# Side-chain replacements in a minibinder against MraZ

The target is the transcriptional regulator MraZ, from Bacteria candidate phyla.

Target sequence: MLIGQYETSISVKRRVAVPSKFRKILGKKLIIARFYEGCLVMVGASGWDKLVTRLGSKSQTVTASVRDTDRFILGSAFEAEPDNQGRIIIPSVLTDYASIKDKVIFIGLMDRVEIWDRDTWQTREKEIGEYAGYLLERIAKDHRS

Starting binder: HEEEEEEEKEIIEILKKLYKAVKKRMEKYMKKEGLSPEDIQYIRVLAYLLNLLQFMIEELKKQ

Nothing here has been tested in the lab, so all structures and effects on binding are model predictions.

## Round 1: Q41V/R44Y

In the binder's second helix, Gln41 hydrogen-bonds to target Arg124. Binder Arg44 forms salt bridges with target Glu37 and Glu114, hydrogen-bonds to the Tyr36 backbone and lies against Leu109 and Trp116, though the like charges of Arg112 and Arg124 are nearby.

The variant is a poorer predicted binder, and the starting design remains the incumbent. Its pose is too uncertain to read contacts from. Tyrosine cannot form salt bridges and valine has no polar side chain, so either replacement could be responsible.

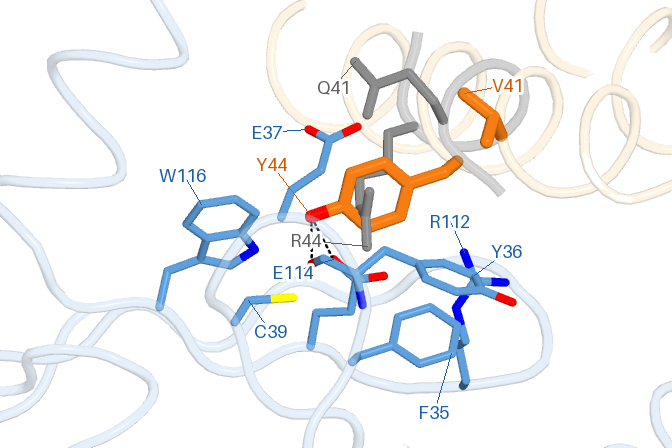
Q41V/R44Y near target Tyr36, Glu37 and Glu114, with old side chains gray, new ones orange and target residues blue. Each close-up shows one of several predicted models, with close polar atoms joined by dashes; some don't hold up in repeat predictions, and the text doesn't count them.

## Round 2: L35K

Leu35, in the loop between the binder's helices, rests against target Arg54.

Lysine makes a poorer predicted binder and is dropped. The model cannot place this variant reliably, but a positive charge beside an arginine is a plausible liability.

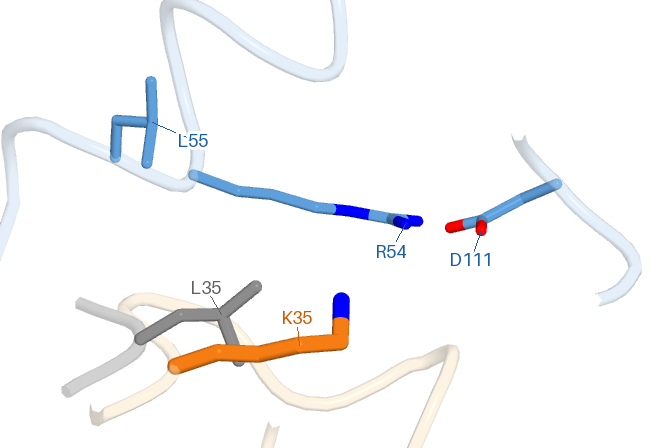
L35K with target Arg54, Leu55 and Asp111.

## Round 3: L35V/Q41D

Here the binder's Leu35, against target Arg54, and Gln41, bonded to target Arg124, both get shorter side chains.

Predicted binding is about the same, so the incumbent stays. With no dependable pose, there is no telling whether both replacements are harmless or one offsets the other.

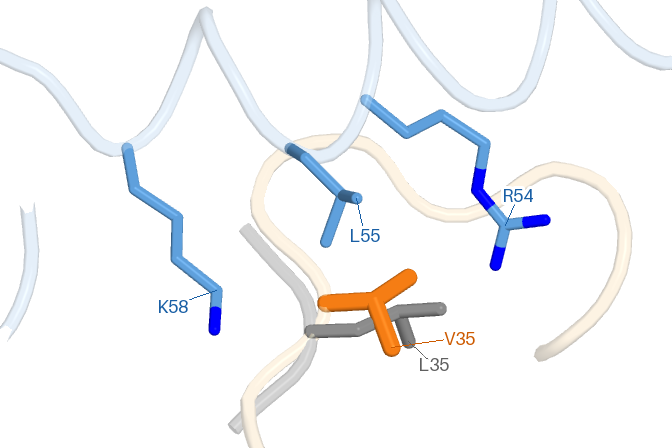
L35V beside target Arg54, Leu55 and Lys58.

## Round 4: V45A

Val45, in the binder's second helix, sits against target Ile128 and Tyr131.

Alanine yields neither a better nor a poorer predicted binder and is not adopted. The pose is again uncertain, so the most one can infer is that valine's extra bulk contributes little in this design.

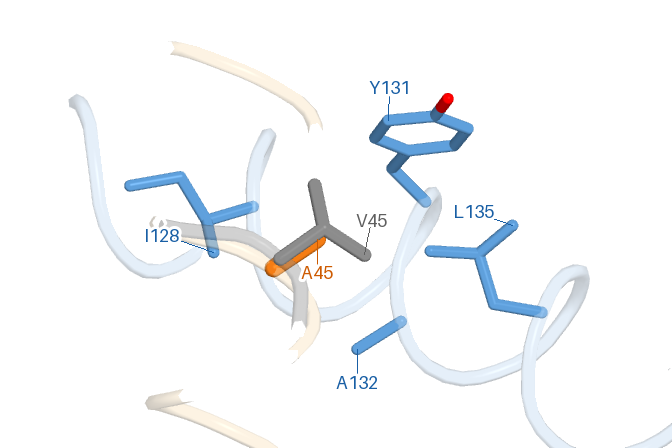
V45A among target Ile128, Tyr131, Ala132 and Leu135.

## Round 5: Q41E

This replacement puts a negative charge on binder position 41, where glutamine hydrogen-bonds to target Arg124.

The result is a comparable predicted binder, and the incumbent holds. Glu41 forms a salt bridge with target Arg124 but also sits near target Glu37, so attraction and repulsion may cancel. New contacts from binder Leu18, Arg25 and Leu53 bring no evident net gain.

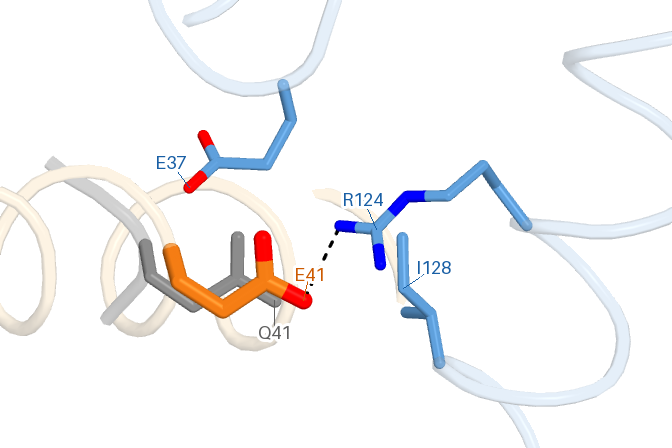
Q41E with target Glu37, Arg124 and Ile128.

## Round 6: M30N/P37F

Met30, in the binder's first helix, lies on target Met110 and Asp111. Pro37, at the start of the second helix, only grazes target Tyr36.

Together the replacements give a better predicted binder, which becomes the incumbent. Binder Phe37 lies against target Tyr36 and Glu37, while Asn30 keeps only the Met110 contact. Binder Leu18 and Arg25 reach target Ala140 and Ile139, and binder Gly34 loses its backbone bond to target Arg54. An aromatic ring covering more of the Tyr36 loop is an appealing explanation, but neither replacement is tested alone.

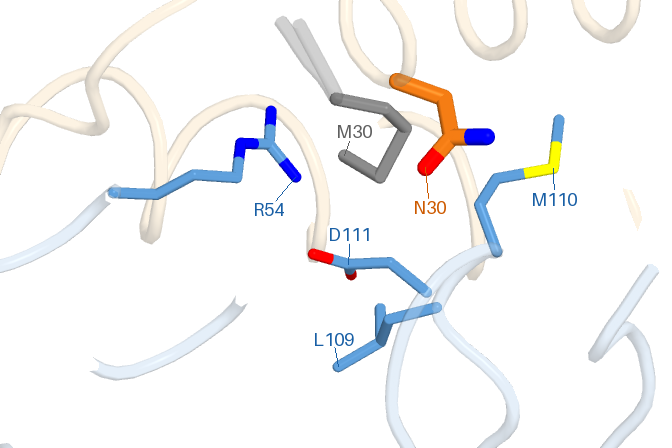
M30N near target Arg54, Met110 and Asp111.

## Round 7: Y48W

Tyr48, in the binder's second helix, lies along target Glu125, Ile128 and Ala132.

Tryptophan leaves predicted binding essentially unchanged and is not kept. It retains those contacts, touches target Gly129 and hydrogen-bonds to Glu125. This helical surface seems to accept either ring without rewarding the larger one.

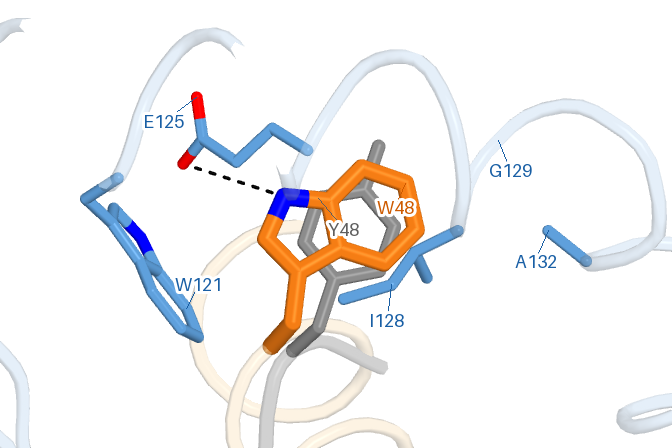
Y48W against target Trp121, Glu125, Ile128 and Ala132.

## Round 8: V45A

In the M30N/P37F incumbent, binder Val45 touches target Ile128 and Leu135.

The alanine variant is a far better predicted binder and takes over. Ala45 sits against target Tyr131 and Ala132. On the other binder helix, Tyr29 gains contact with target Met110 and Asp111, including a hydrogen bond to the aspartate, while a few contacts elsewhere disappear.

A smaller, helix-friendly residue may let the binder settle closer. The same replacement made no real difference in round 4, so its benefit apparently depends on M30N, P37F or both.

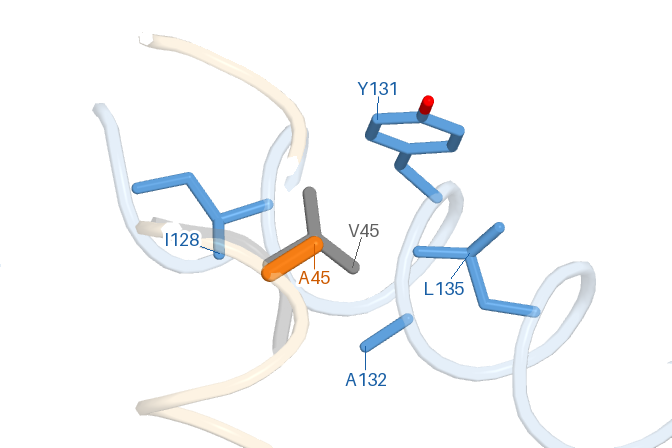
V45A facing target Ile128, Tyr131, Ala132 and Leu135.

## Round 9: A47V

Ala47, in the binder's second helix, makes only glancing contact with target Gly108 and Leu109.

A much poorer predicted binder results, and alanine stays. Val47 does press against target Leu109, but binder Tyr29 loses its hold on target Met110 and Asp111. Valine branches close to the backbone, so it may act as a wedge where there is little room.

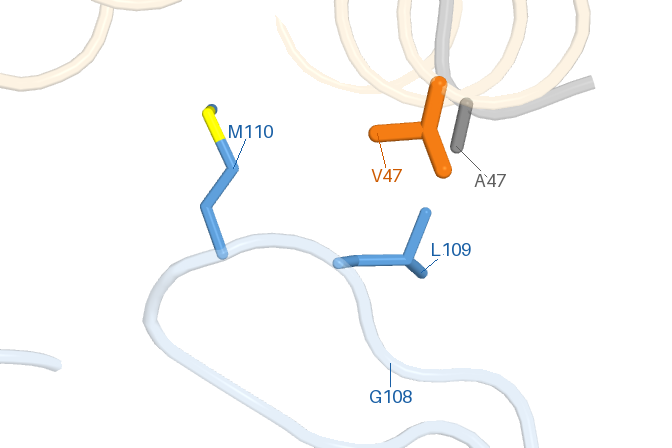
A47V beside target Gly108, Leu109 and Met110.

## Round 10: Y42V

Tyr42, also in the binder's second helix, covers target Tyr131 and Leu135.

With valine, the design is a far poorer predicted binder than the incumbent and is discarded. Val42 still touches target Tyr131 but not Leu135, and binder Tyr29 again lets go of target Met110 and Asp111. The ring's reach across this hydrophobic patch probably helps seat the binder.

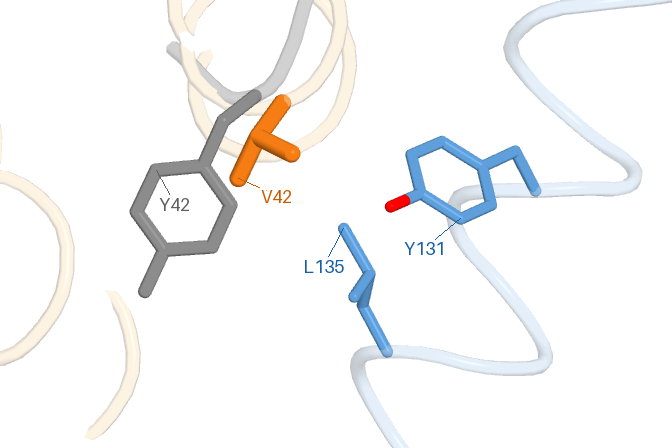
Y42V with target Tyr131 and Leu135.

## Round 11: R25K

Arg25, in the binder's first helix, lies against target Ile139 and forms a salt bridge with Asp142.

Although the charge is preserved, this is a much poorer predicted binder, so arginine stays. Lys25 keeps the Ile139 contact but loses the salt bridge, and binder Tyr29's contacts with target Met110 and Asp111 vanish too. Arginine's longer reach and broad guanidinium group likely suit the aspartate better.

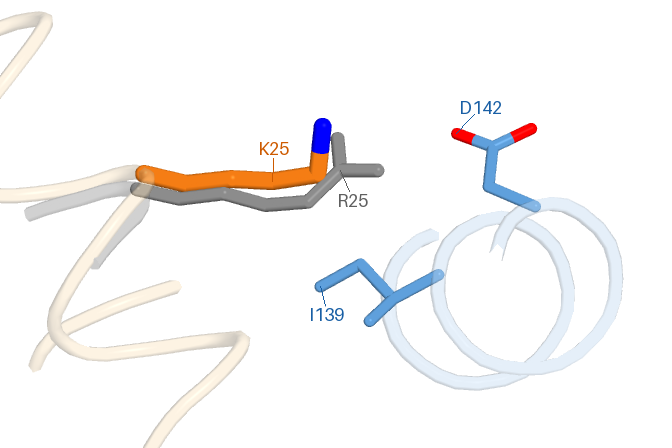
R25K next to target Ile139 and Asp142.

## Round 12: L18Q/L35V

Leu18, in the binder's first helix, contacts target Leu136 and Ala140. Binder Leu35 touches target Arg54 and Leu55, and its backbone hydrogen-bonds to that of Arg54.

The pair makes a poorer predicted binder and is not carried forward. Gln18 only brushes its hydrophobic neighbours, while Val35 holds on to Arg54 but loses Leu55. Both give up nonpolar contact, so the cost cannot be assigned to either one.

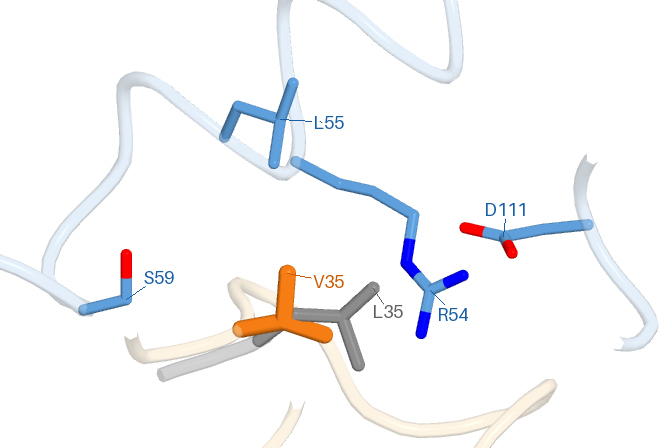
L35V near target Arg54, Leu55 and Asp111.

## Round 13: L49G

Leu49, in the binder's second helix, rests on target Ala132 and Leu136.

Removing the side chain gives a better predicted binder and a new incumbent. Gly49 hardly contacts either residue, but neighbouring binder Tyr48 gains contact with target Trp121 and a hydrogen bond to Glu125. Binder Leu18 shifts from target Leu136 to Ile139. Glycine usually destabilizes a helix, so the gain may come from a closer fit once the leucine is out of the way.

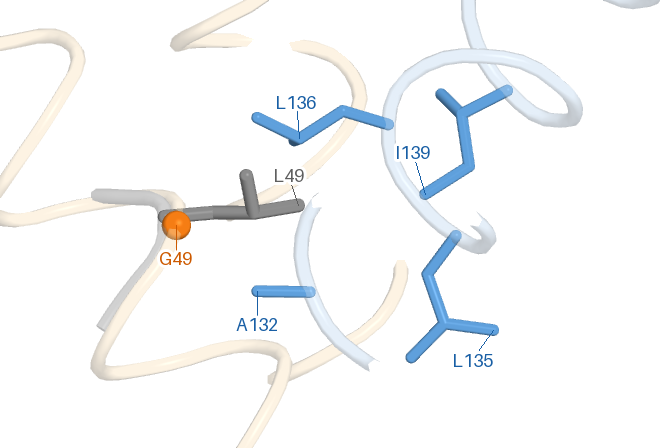
L49G opposite target Ala132, Leu135, Leu136 and Ile139.

## Round 14: L35K/A47V

In the current incumbent, binder Leu35 touches target Arg54 and bonds to its backbone, while binder Ala47 skims target Gly108 and Leu109.

This combination is a far poorer predicted binder and is set aside. Lys35 keeps the backbone bond but brings its charge close to Arg54, and Val47 meets target Leu109. The salt bridge from binder Arg25 to target Asp142 also breaks. Each replacement was unfavorable alone in an earlier design, so repulsion and crowding may both contribute.

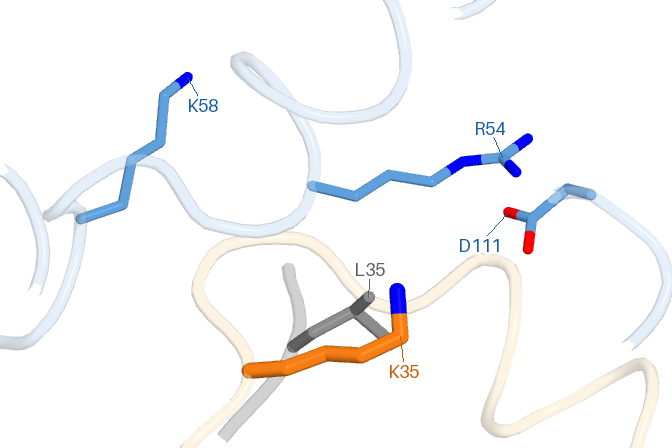
L35K with target Arg54, Lys58 and Asp111.

## Round 15: E38D/A47V

Glu38, early in the binder's second helix, has no consistent partner on the target. Binder Ala47 lies just within reach of target Gly108 and Leu109.

The variant is a poorer predicted binder, leaving the incumbent in place. Asp38 finds no partner either. Val47 contacts target Leu109, while binder Tyr29 loses target Met110 and its hydrogen bond to Asp111. The resemblance to round 9 casts suspicion on the valine, though this pair cannot establish that.

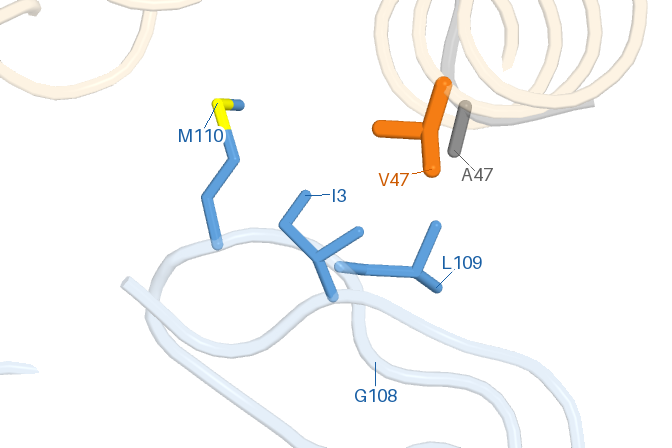
A47V among target Ile3, Gly108, Leu109 and Met110.

## Round 16: A47V

Binder Ala47, with its light touch on target Gly108 and Leu109, is now replaced alone in the Gly49 incumbent.

Valine again produces a poorer predicted binder and is dropped. It contacts target Leu109, but binder Lys23 and Glu27 lose target Met1, and Tyr29 loses target Met110. So E38D is not needed for a decline, and bulk at position 47 probably disturbs the seating of the first helix.

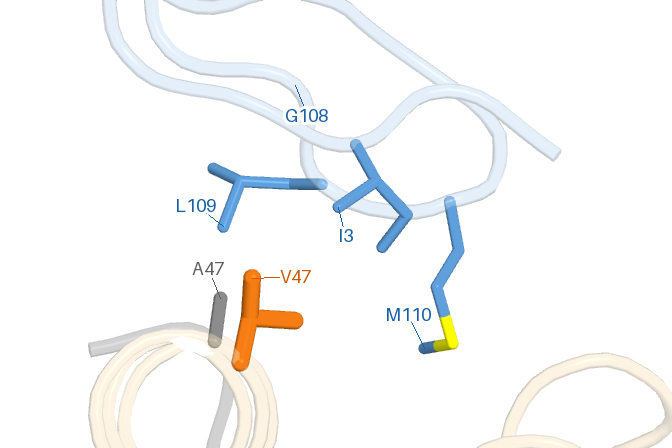
A47V near target Ile3, Gly108, Leu109 and Met110.

## The resulting design

The best design carries M30N/P37F/V45A/L49G. It is a far better predicted binder than the start, with a confidently modelled interface.

Final binder: HEEEEEEEKEIIEILKKLYKAVKKRMEKYNKKEGLSFEDIQYIRALAYGLNLLQFMIEELKKQ

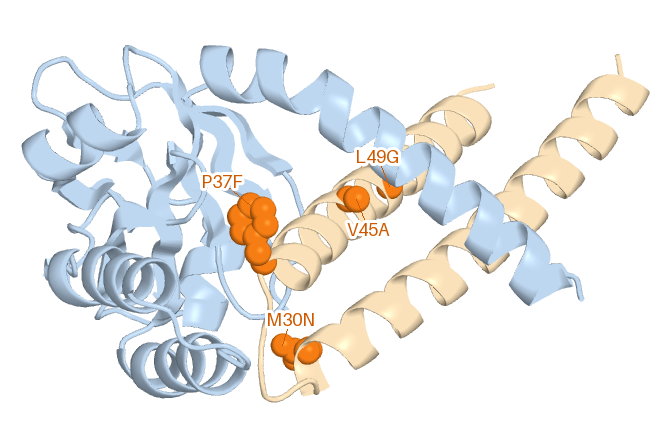
The final complex, with the target pale blue, the binder pale orange and side chains that differ from the start as orange spheres.

## What MraZ wants from a binder

Along the target's helical surface, the predictions favor large and small binder side chains in specific places. Tyr42 covers target Leu135, and either tyrosine or tryptophan works at 48, along target Glu125 to Ala132. Ala45 and Gly49 do best facing target Ala132, although the alanine's advantage appears only after M30N/P37F. Arginine at 25 pairs with target Asp142, and nonpolar Leu18 appears to suit target Ile139 and Ala140.

Against the target's loops, the models favor a small Ala47 beside Leu109, and binder Phe37 on Tyr36 together with Asn30 on Met110. Binder Arg44 bridges target Glu37 and Glu114, though it is never replaced alone. Binder Tyr29 is never replaced at all, but its hold on target Met110 and Asp111 weakens in several poorer predicted binders. Leucine remains the preferred choice at 35, against target Arg54, while position 41 accepts glutamine or glutamate in the starting design.

The predictions argue against lysine at binder positions 25 and 35, and against valine at 42 and 47. They also caution against adding bulk simply to gain a contact, since it can cost others across the interface.